# Fitting a nanobody to a nucleotidyl transferase domain

The nanobody covers a mixed surface of hydrophobic side chains, exposed backbone and acidic residues, spread over helices, strands and loops. Its target is a polymerase nucleotidyl transferase domain-containing protein from Alphaproteobacteria.

Target: MEKQDIIAKLRENEAALRALGVTHAALFGSRARGDHRPDSDIDIMIEVDPGAQISLYEYVGLKEQIAGFFGVPVDVVSHEALKPAIRPAVTADAIYAF

Starting nanobody: EVQLVESGGGVVQPGGSLRLSCAASGFTVSSSLMSWVRQAPGKGPEWVSSIFRRSGSTYYADSVKGRFTISRDNSKNTLYLQMNSLRPEDTALYYCAREDDGIYGGSEKSSQGTLVTVSS

This is the structural model for those sequences.
């Protein structure tokens, strides 16, 4: 699954993700750079509305829902949980679906 | 309990190489966002490199990009930092950390570190 297909899947599900409190979703990591192995996990970064106050249970459900969009394993990372020093490096390679 | 033990530091001349190790217990390195951080004398902590969970995607601070390589060995549950072309400004206490990534938010954990001195 190439980066354009991944972005398209995220965009197709934008309304559902926004209903769950997701404000931005992006591909990052080796697949965004194009240097991934064919079997590597997809790295997805999300931003969640802080006002939504999403519980740990709701986060697990969100992660599983996003993983269900794809035919390969997915790692979901919260932008807000990343240390400020790491965020610019990840964001520089990121491809936002929304 | 989560534990991280660093090793491999030492004194090396400019242009030299070192490999740092971070042996982990109480959690699986390949299931975690792992980082190397350094702290030079009289300065605050500086992020050096990270490797993401199962994807293994790597990121580097601009100051070390092209010279340092983060990796891991899942069979030994160990994180590595290969440092090449070392410079005096790389002199610091280096430590590894498990980072919180928001979803499987295990607590951030780090340990005592290993000292790297680059001097002629």
């Amino acid at each position: 699954m190439e980066k354009q297909d991944i972005i398209a899947k995220l965009r197709e599900n934008e309304a559902a993700l926004r209903a769950l409190g997701v404000t931005h979703a992006a591909l990052f990591g080796s697949r965004a750079r194009g240097d991934h192995r064919p079997d590597s996990d997809i790295d997805i970064m999300i931003e969640v509305d802080p006002g939504a106050q999403i519980s740990l249970y709701e986060y697990v459900g969100l992660k599983e829902q996003i993983a269900g969009f794809f035919g390969v394993p997915v790692d979901v990372v919260s932008h807000e949980a990343l240390k400020p020093a790491i965020r610019p490096a990840v964001t520089a390679d990121a491809i936002y679906a929304f | 309990e989560v534990q991280l033990v660093e090793s491999g530091g030492g004194v090396v001349q400019p242009g030299g190489s070192l490999r740092l190790s971070c042996a982990a217990s109480g959690f699986t390195v390949s299931s975690s966002l792992m980082s190397w951080v350094r702290q030079a004398p009289g300065k605050g902590p500086e992020w050096v490199s990270s490797i993401f969970r199962r994807s293994g995607s790597t990121y580097y601070a601009d100051s070390v990009k092209g010279r340092f390589t983060i990796s891991r060995d899942n069979s030994k549950n160990t994180l590595y930092l290969q440092m090449n072309s070392l410079r005096p400004e790389d002199t610091a206490l280096y430590y590894c950390a498990r980072e919180d990534d928001g979803i499987y938010g295990g607590s951030e954990k780090s340990s005592q570190g290993t000292l790297v001195t680059v001097s002629s």

All structures and binding outcomes here are computed, not measured. Numbering runs sequentially along each chain, without an antibody scheme. Substituted residues always belong to the binder, and the parent sequence is the best design so far.

## Round 1

Problem: Arg54 salt-bridges target Asp41 and Asp75; Ser57 hydrogen-bonds to target Ser30 and Asp43. How does R54N/S57H stack up against the starting sequence?

Solution: Behind it in predicted binding. No reliable pose emerges, but losing those polar links may be the cost.

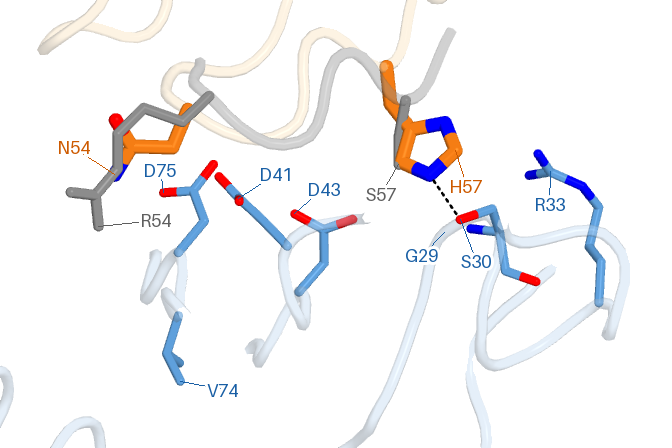
R54N and S57H (old side chains gray, new orange) with target Asp41, Asp43 and Asp75 (blue). Each close-up shows one of several predicted models, with close polar atoms joined by dashes; a bond that most other predictions lack is treated as absent in the text.

## Round 2

Problem: Phe52 nestles among target Phe28, Val77, Leu82 and Val90; Tyr104 grazes target Lys63. With F52L/Y104F, does the binder hold on any differently?

Solution: Yes, its predicted hold weakens. Its placement is uncertain; leucine may underfill the hydrophobic patch.

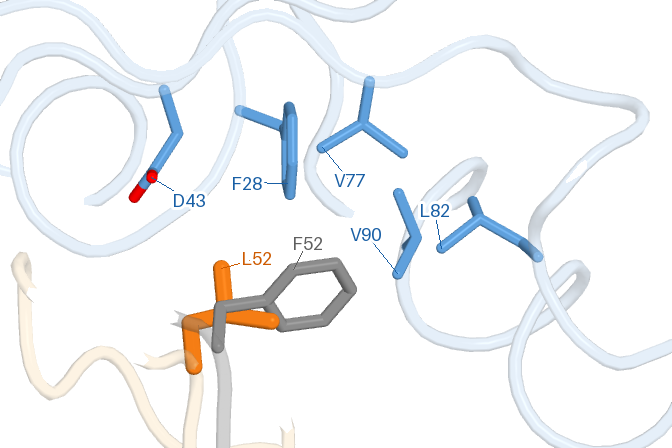
F52L with target Phe28, Val77, Leu82 and Val90.

## Round 3

Problem: Asp101 brushes target Val77, Ser78 and Ala81; Ile103 rests against target Tyr59 and Lys63. Would D101L/I103L hurt the grip?

Solution: No, predicted binding improves, and both substitutions carry forward. Leu101 packs against target Val77 and Ala81. Leu103 meets target Ile54 and Tyr59, and its backbone hydrogen-bonds to target Ser78. This nonpolar surface probably suits leucine better than a carboxylate, which is costly to strip of water.

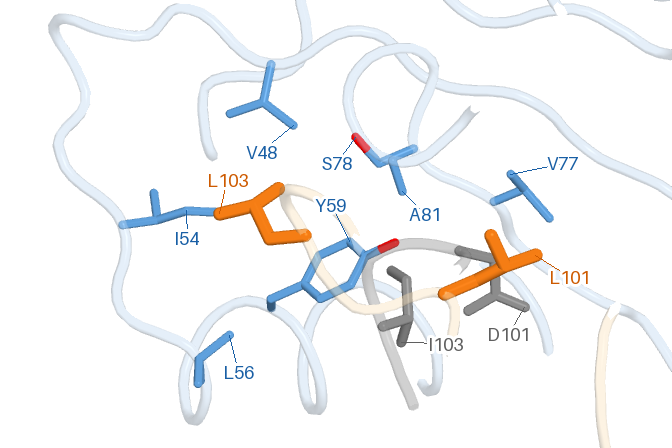
D101L and I103L with target Ile54, Tyr59 and Val77, the old binder overlaid on the new pose.

## Round 4

Problem: Phe52 and binder Tyr59 both contact target Phe28 and Val90; the tyrosine also hydrogen-bonds to target Gly29. How does F52I/Y59R compare with the parent sequence?

Solution: Far behind in predicted binding, with no dependable pose. Removing both rings probably dismantles their shared hydrophobic packing.

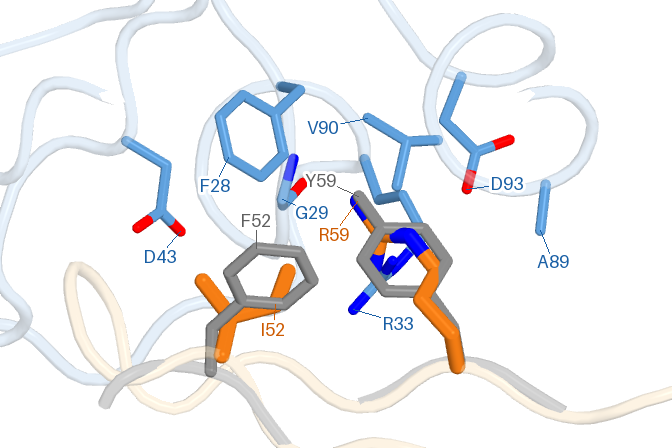
F52I and Y59R overlaid on the earlier pose, with target Phe28, Gly29 and Val90.

## Round 5

Problem: Arg54 salt-bridges target Asp41, and Ser55 hydrogen-bonds to target Asp43. Does swapping in R54K/S55D change the hold?

Solution: Yes, the computed hold drops sharply. The pose is unresolved, but Asp55 could be repelled by both target aspartates.

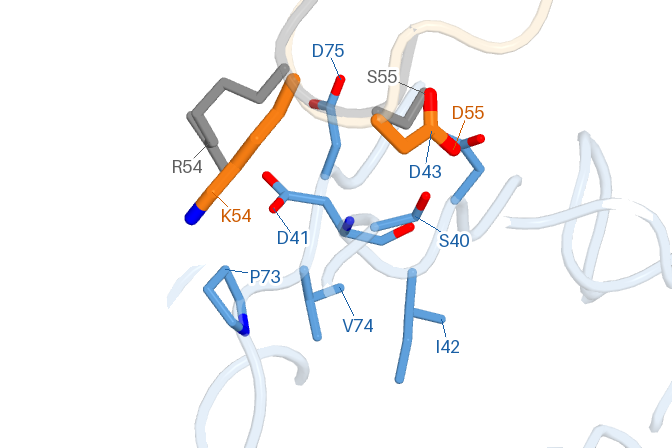
R54K and S55D overlaid on the earlier pose, with target Asp41 and Asp43.

## Round 6

Problem: Binder Ser30 has no lasting contact, and Tyr104 skims target Glu80 and Ala81. Would S30Y/Y104N weaken binding?

Solution: No, it is predicted to help, and both substitutions stay. Tyr30 and Asn104 engage as little as their predecessors, while binder Arg54 loses its hydrogen bond to target Val74. The contacts leave the gain unexplained.

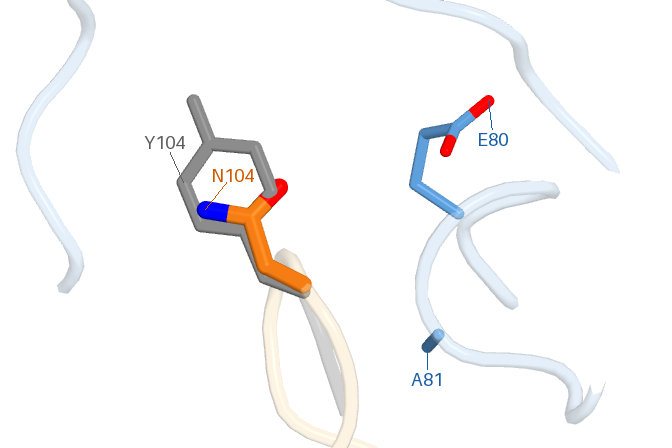
Y104N with target Glu80 and Ala81.

## Round 7

Problem: Ser55 and Ser57 both hydrogen-bond to target Asp43. Where does S55R/S57D stand against the parent sequence?

Solution: Far behind in modelled binding, without a convincing pose. Arginine may crowd the site, while aspartate would face a like charge.

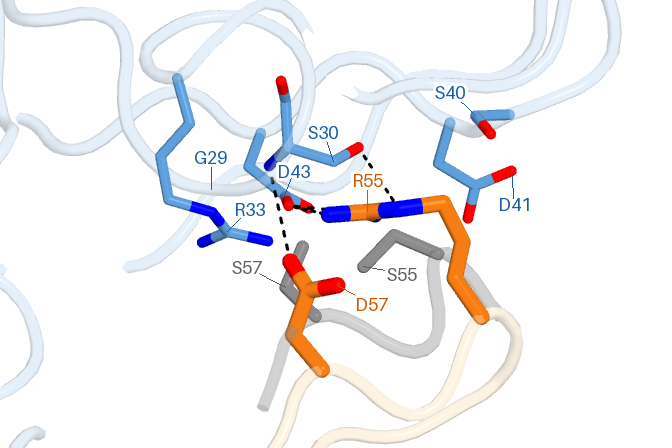
S55R and S57D with target Ser30, Asp41 and Asp43.

## Round 8

Problem: Leu101 touches target Val77 and Ala81; Leu103 engages target Ile54, Tyr59 and Ser78. Does L101E/L103P hold on differently?

Solution: Yes, it is predicted to lose hold. Glu101 salt-bridges target Lys63 but sits near target Asp75. Pro103 contacts target Leu56 and Tyr59, without the backbone bond to Ser78. Repulsion and that lost bond may outweigh the bridge.

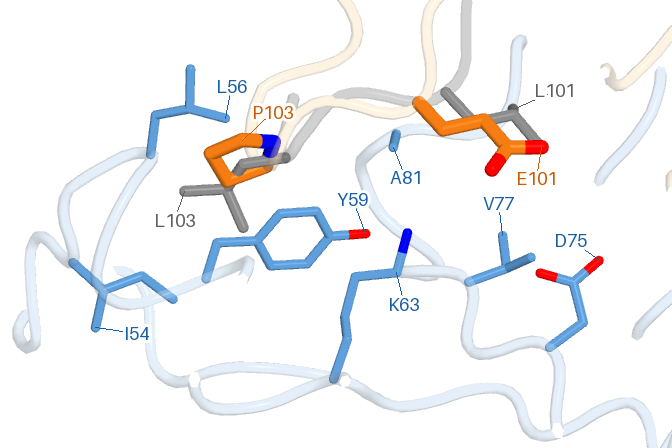
L101E and L103P with target Tyr59, Lys63 and Asp75.

## Round 9

Problem: Neither Asp100 nor Gly106 touches the target consistently. Would D100E/G106S hurt the grip?

Solution: No, the predicted grip improves, giving a new parent sequence. Glu100 finds no steady partner, and Ser106 only grazes target Ala81 and Lys83. Binder Leu103 now reaches target Val48, so the benefit may come indirectly, through loop shape.

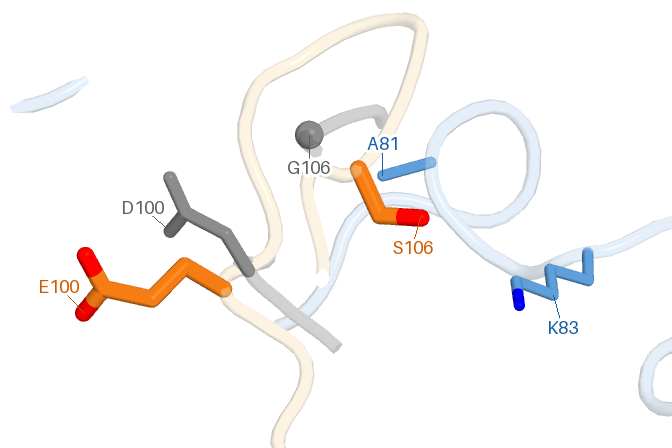
D100E and G106S with target Ala81 and Lys83.

## Round 10

Problem: Asn104 lightly touches target Glu80 and Ala81; Ser107 has no stable contact. How does N104Y/S107T stack up?

Solution: Ahead in predicted binding, so both are kept. Tyr104 leans on target Pro50, while Thr107 stays unengaged. Binder Phe52 gains target Val77, and binder Arg53 hydrogen-bonds to target Val76. Tyrosine's removal accompanied a gain in round 6, so its value may depend on context, or the partner substitutions may be responsible.

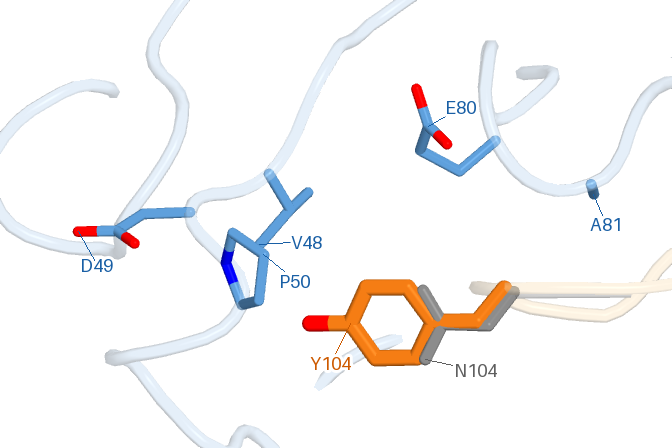
N104Y with target Pro50, Glu80 and Ala81.

## Round 11

Problem: Arg54 pairs with target Asp41; Ser57 hydrogen-bonds to target Ser30 and Asp43. Does R54P/S57E alter the hold?

Solution: Yes, predicted binding is much weaker. Pro54 still touches target Asp41 but cannot salt-bridge it. Glu57 bridges to target Arg33 yet lies near Asp43, probably turning a hydrogen bond into repulsion.

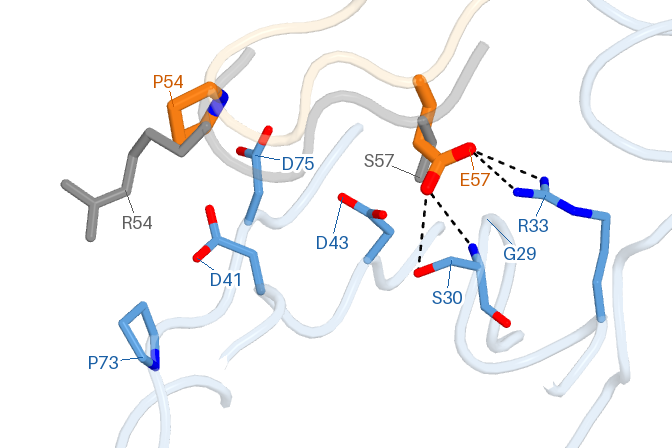
R54P and S57E with target Arg33, Asp41 and Asp43.

## Round 12

Problem: Arg53 bonds to target Asp75 and Val76; Leu103 contacts target Val48, Ile54, Tyr59 and Ser78. Would R53Y/L103H loosen the grip?

Solution: Yes, the predicted loss is large. Tyr53 lies against target Asp75 and Val77 without arginine's bonds, and His103 loses target Val48 and Ser78. A polar ring may suit this hydrophobic patch poorly.

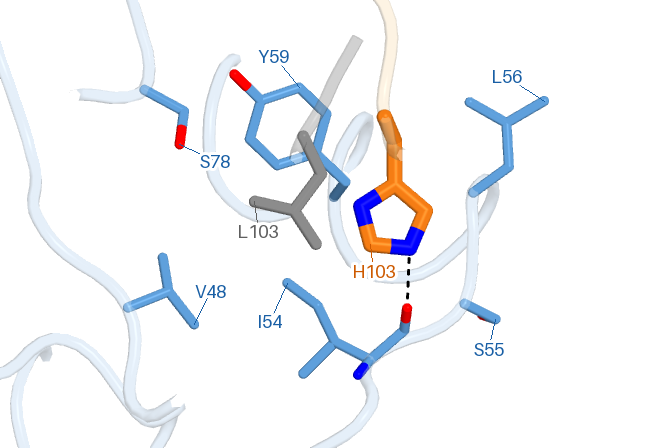
L103H with target Val48, Ile54, Tyr59 and Ser78.

## Round 13

Problem: Gly102 brushes target Tyr59, Ser78 and Ala81; Leu103 sits against target Val48, Ile54 and Tyr59. How does G102S/L103F compare with the parent sequence?

Solution: Behind it in computed binding. Phe103 keeps leucine's partners and Ser102 grazes target Ala81, but binder Phe52, Arg53 and Leu101 lose contacts. Added bulk or lost glycine flexibility may shift the fit.

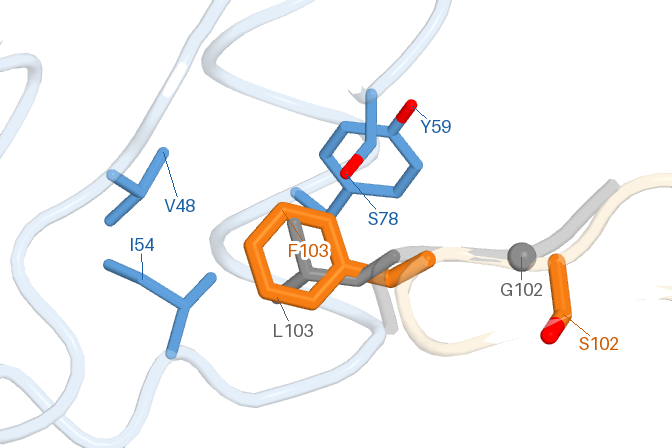
G102S and L103F with target Val48, Ile54 and Tyr59.

## Round 14

Problem: Arg53 and Arg54 salt-bridge target Asp75 and Asp41, respectively. With R53L/R54K, does the binder hold on differently?

Solution: Not really; predicted binding is about level, and the parent sequence stays. Leu53 disengages, and Lys54 touches both aspartates without bridging. New hydrogen bonds from binder Ser31 to target Asp75 and Val76 may compensate.

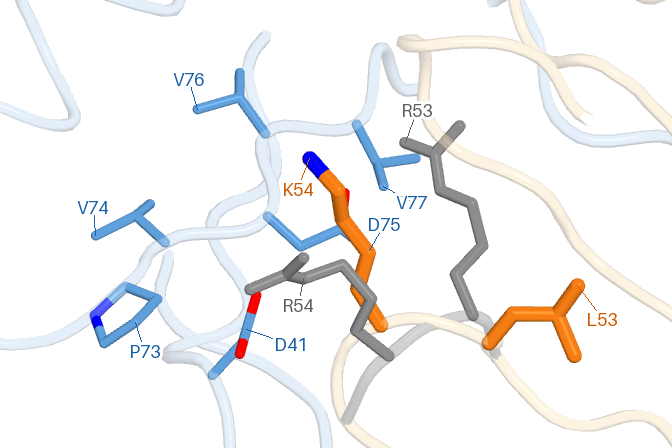
R53L and R54K with target Asp41, Asp75 and Val76.

## Round 15

Problem: Ser57 bonds to target Ser30 and Asp43; binder Tyr59 covers target Phe28, Gly29, Ala89, Val90 and Asp93. Would S57T/Y59A hurt the grip?

Solution: Yes, it is expected to weaken greatly. No trustworthy pose results, but alanine probably cannot replace the ring's broad packing.

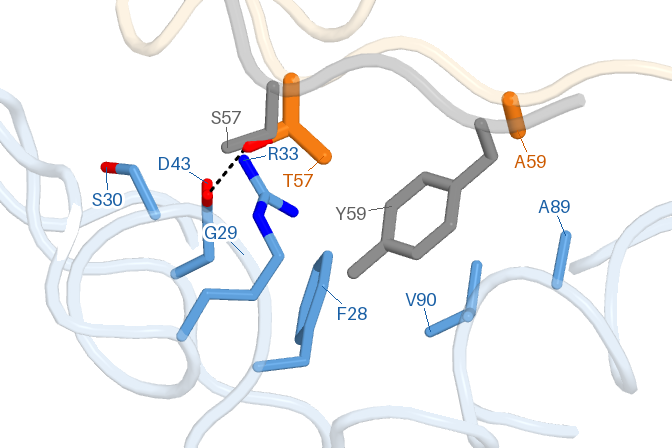
S57T and Y59A with target Phe28, Asp43 and Val90.

## Round 16

Problem: Gly102 skims target Tyr59, Ser78 and Ala81; Leu103 meets target Val48, Ile54, Tyr59 and Ser78. How does G102T/L103P stack up?

Solution: Far behind in predicted binding. Thr102 only brushes target Ala81, and Pro103 contacts target Leu56 and Tyr59, losing the backbone bond to Ser78. Both substitutions restrict the backbone and may distort the loop.

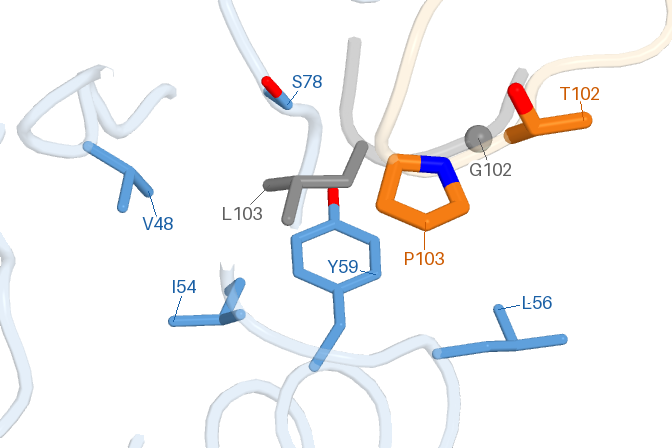
G102T and L103P with target Leu56, Tyr59 and Ser78.

## Round 17

Problem: Leu33 just reaches target Leu82, and Arg54 salt-bridges target Asp41. Does L33Y/R54W change the hold?

Solution: Yes, the modelled hold weakens. Tyr33 hydrogen-bonds to target Asp75, and Trp54 lies against target Asp41 and Asp75. Covering carboxylates with uncharged rings may cost more than the new contacts return.

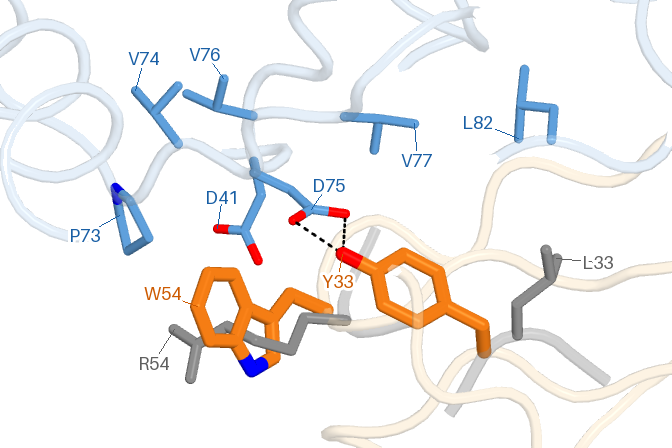
L33Y and R54W with target Asp41, Asp75 and Leu82.

## Round 18

Problem: Tyr30 has no steady partner; Leu103 contacts target Val48, Ile54, Tyr59 and Ser78. Would Y30R/L103P hurt binding?

Solution: Yes, it is predicted to. Arg30 remains unengaged. Pro103 keeps a backbone bond to target Ser78 but loses Val48, and binder Leu101 loses target Leu82, suggesting poorer hydrophobic packing.

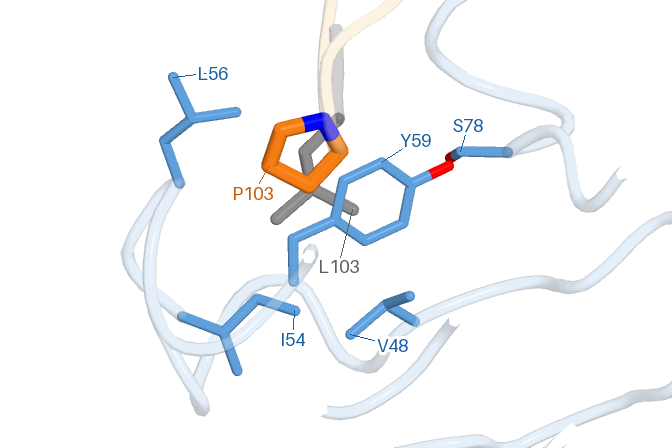
L103P with target Val48, Ile54, Tyr59 and Ser78.

## What this target wants

The best design comes from round 10 and carries S30Y, D100E, D101L, I103L, G106S and S107T. Its predicted binding is far better than the start's, with moderate confidence in the modelled interface.

Final nanobody: EVQLVESGGGVVQPGGSLRLSCAASGFTVYSSLMSWVRQAPGKGPEWVSSIFRRSGSTYYADSVKGRFTISRDNSKNTLYLQMNSLRPEDTALYYCAREELGLYGSTEKSSQGTLVTVSS

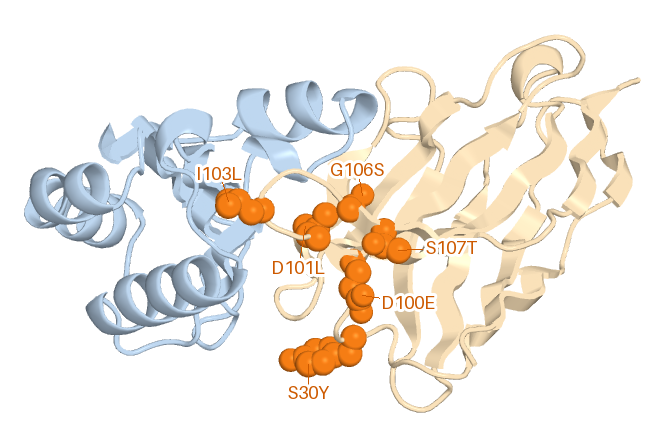
The final complex, target pale blue and binder pale orange, with side chains changed from the start as orange spheres.

Substitutions came in pairs, so preferences at single positions are inferences. The predictions favor aromatic rings at binder positions 52 and 59, over target Phe28 and Val90. They favor small hydrogen-bond donors at 55 and 57, beside target Asp43. In the binder's long loop, they favor leucines at 101 and 103 flanking a flexible Gly102, the first against target Val77, Ala81 and Leu82, the second against target Val48, Ile54 and Tyr59.

Binder Arg53 and Arg54 complement the target's aspartates, although one variant stays about level without them. The predictions discourage acidic side chains near those aspartates, loss of the rings at 52 and 59, and proline, histidine or phenylalanine at 103.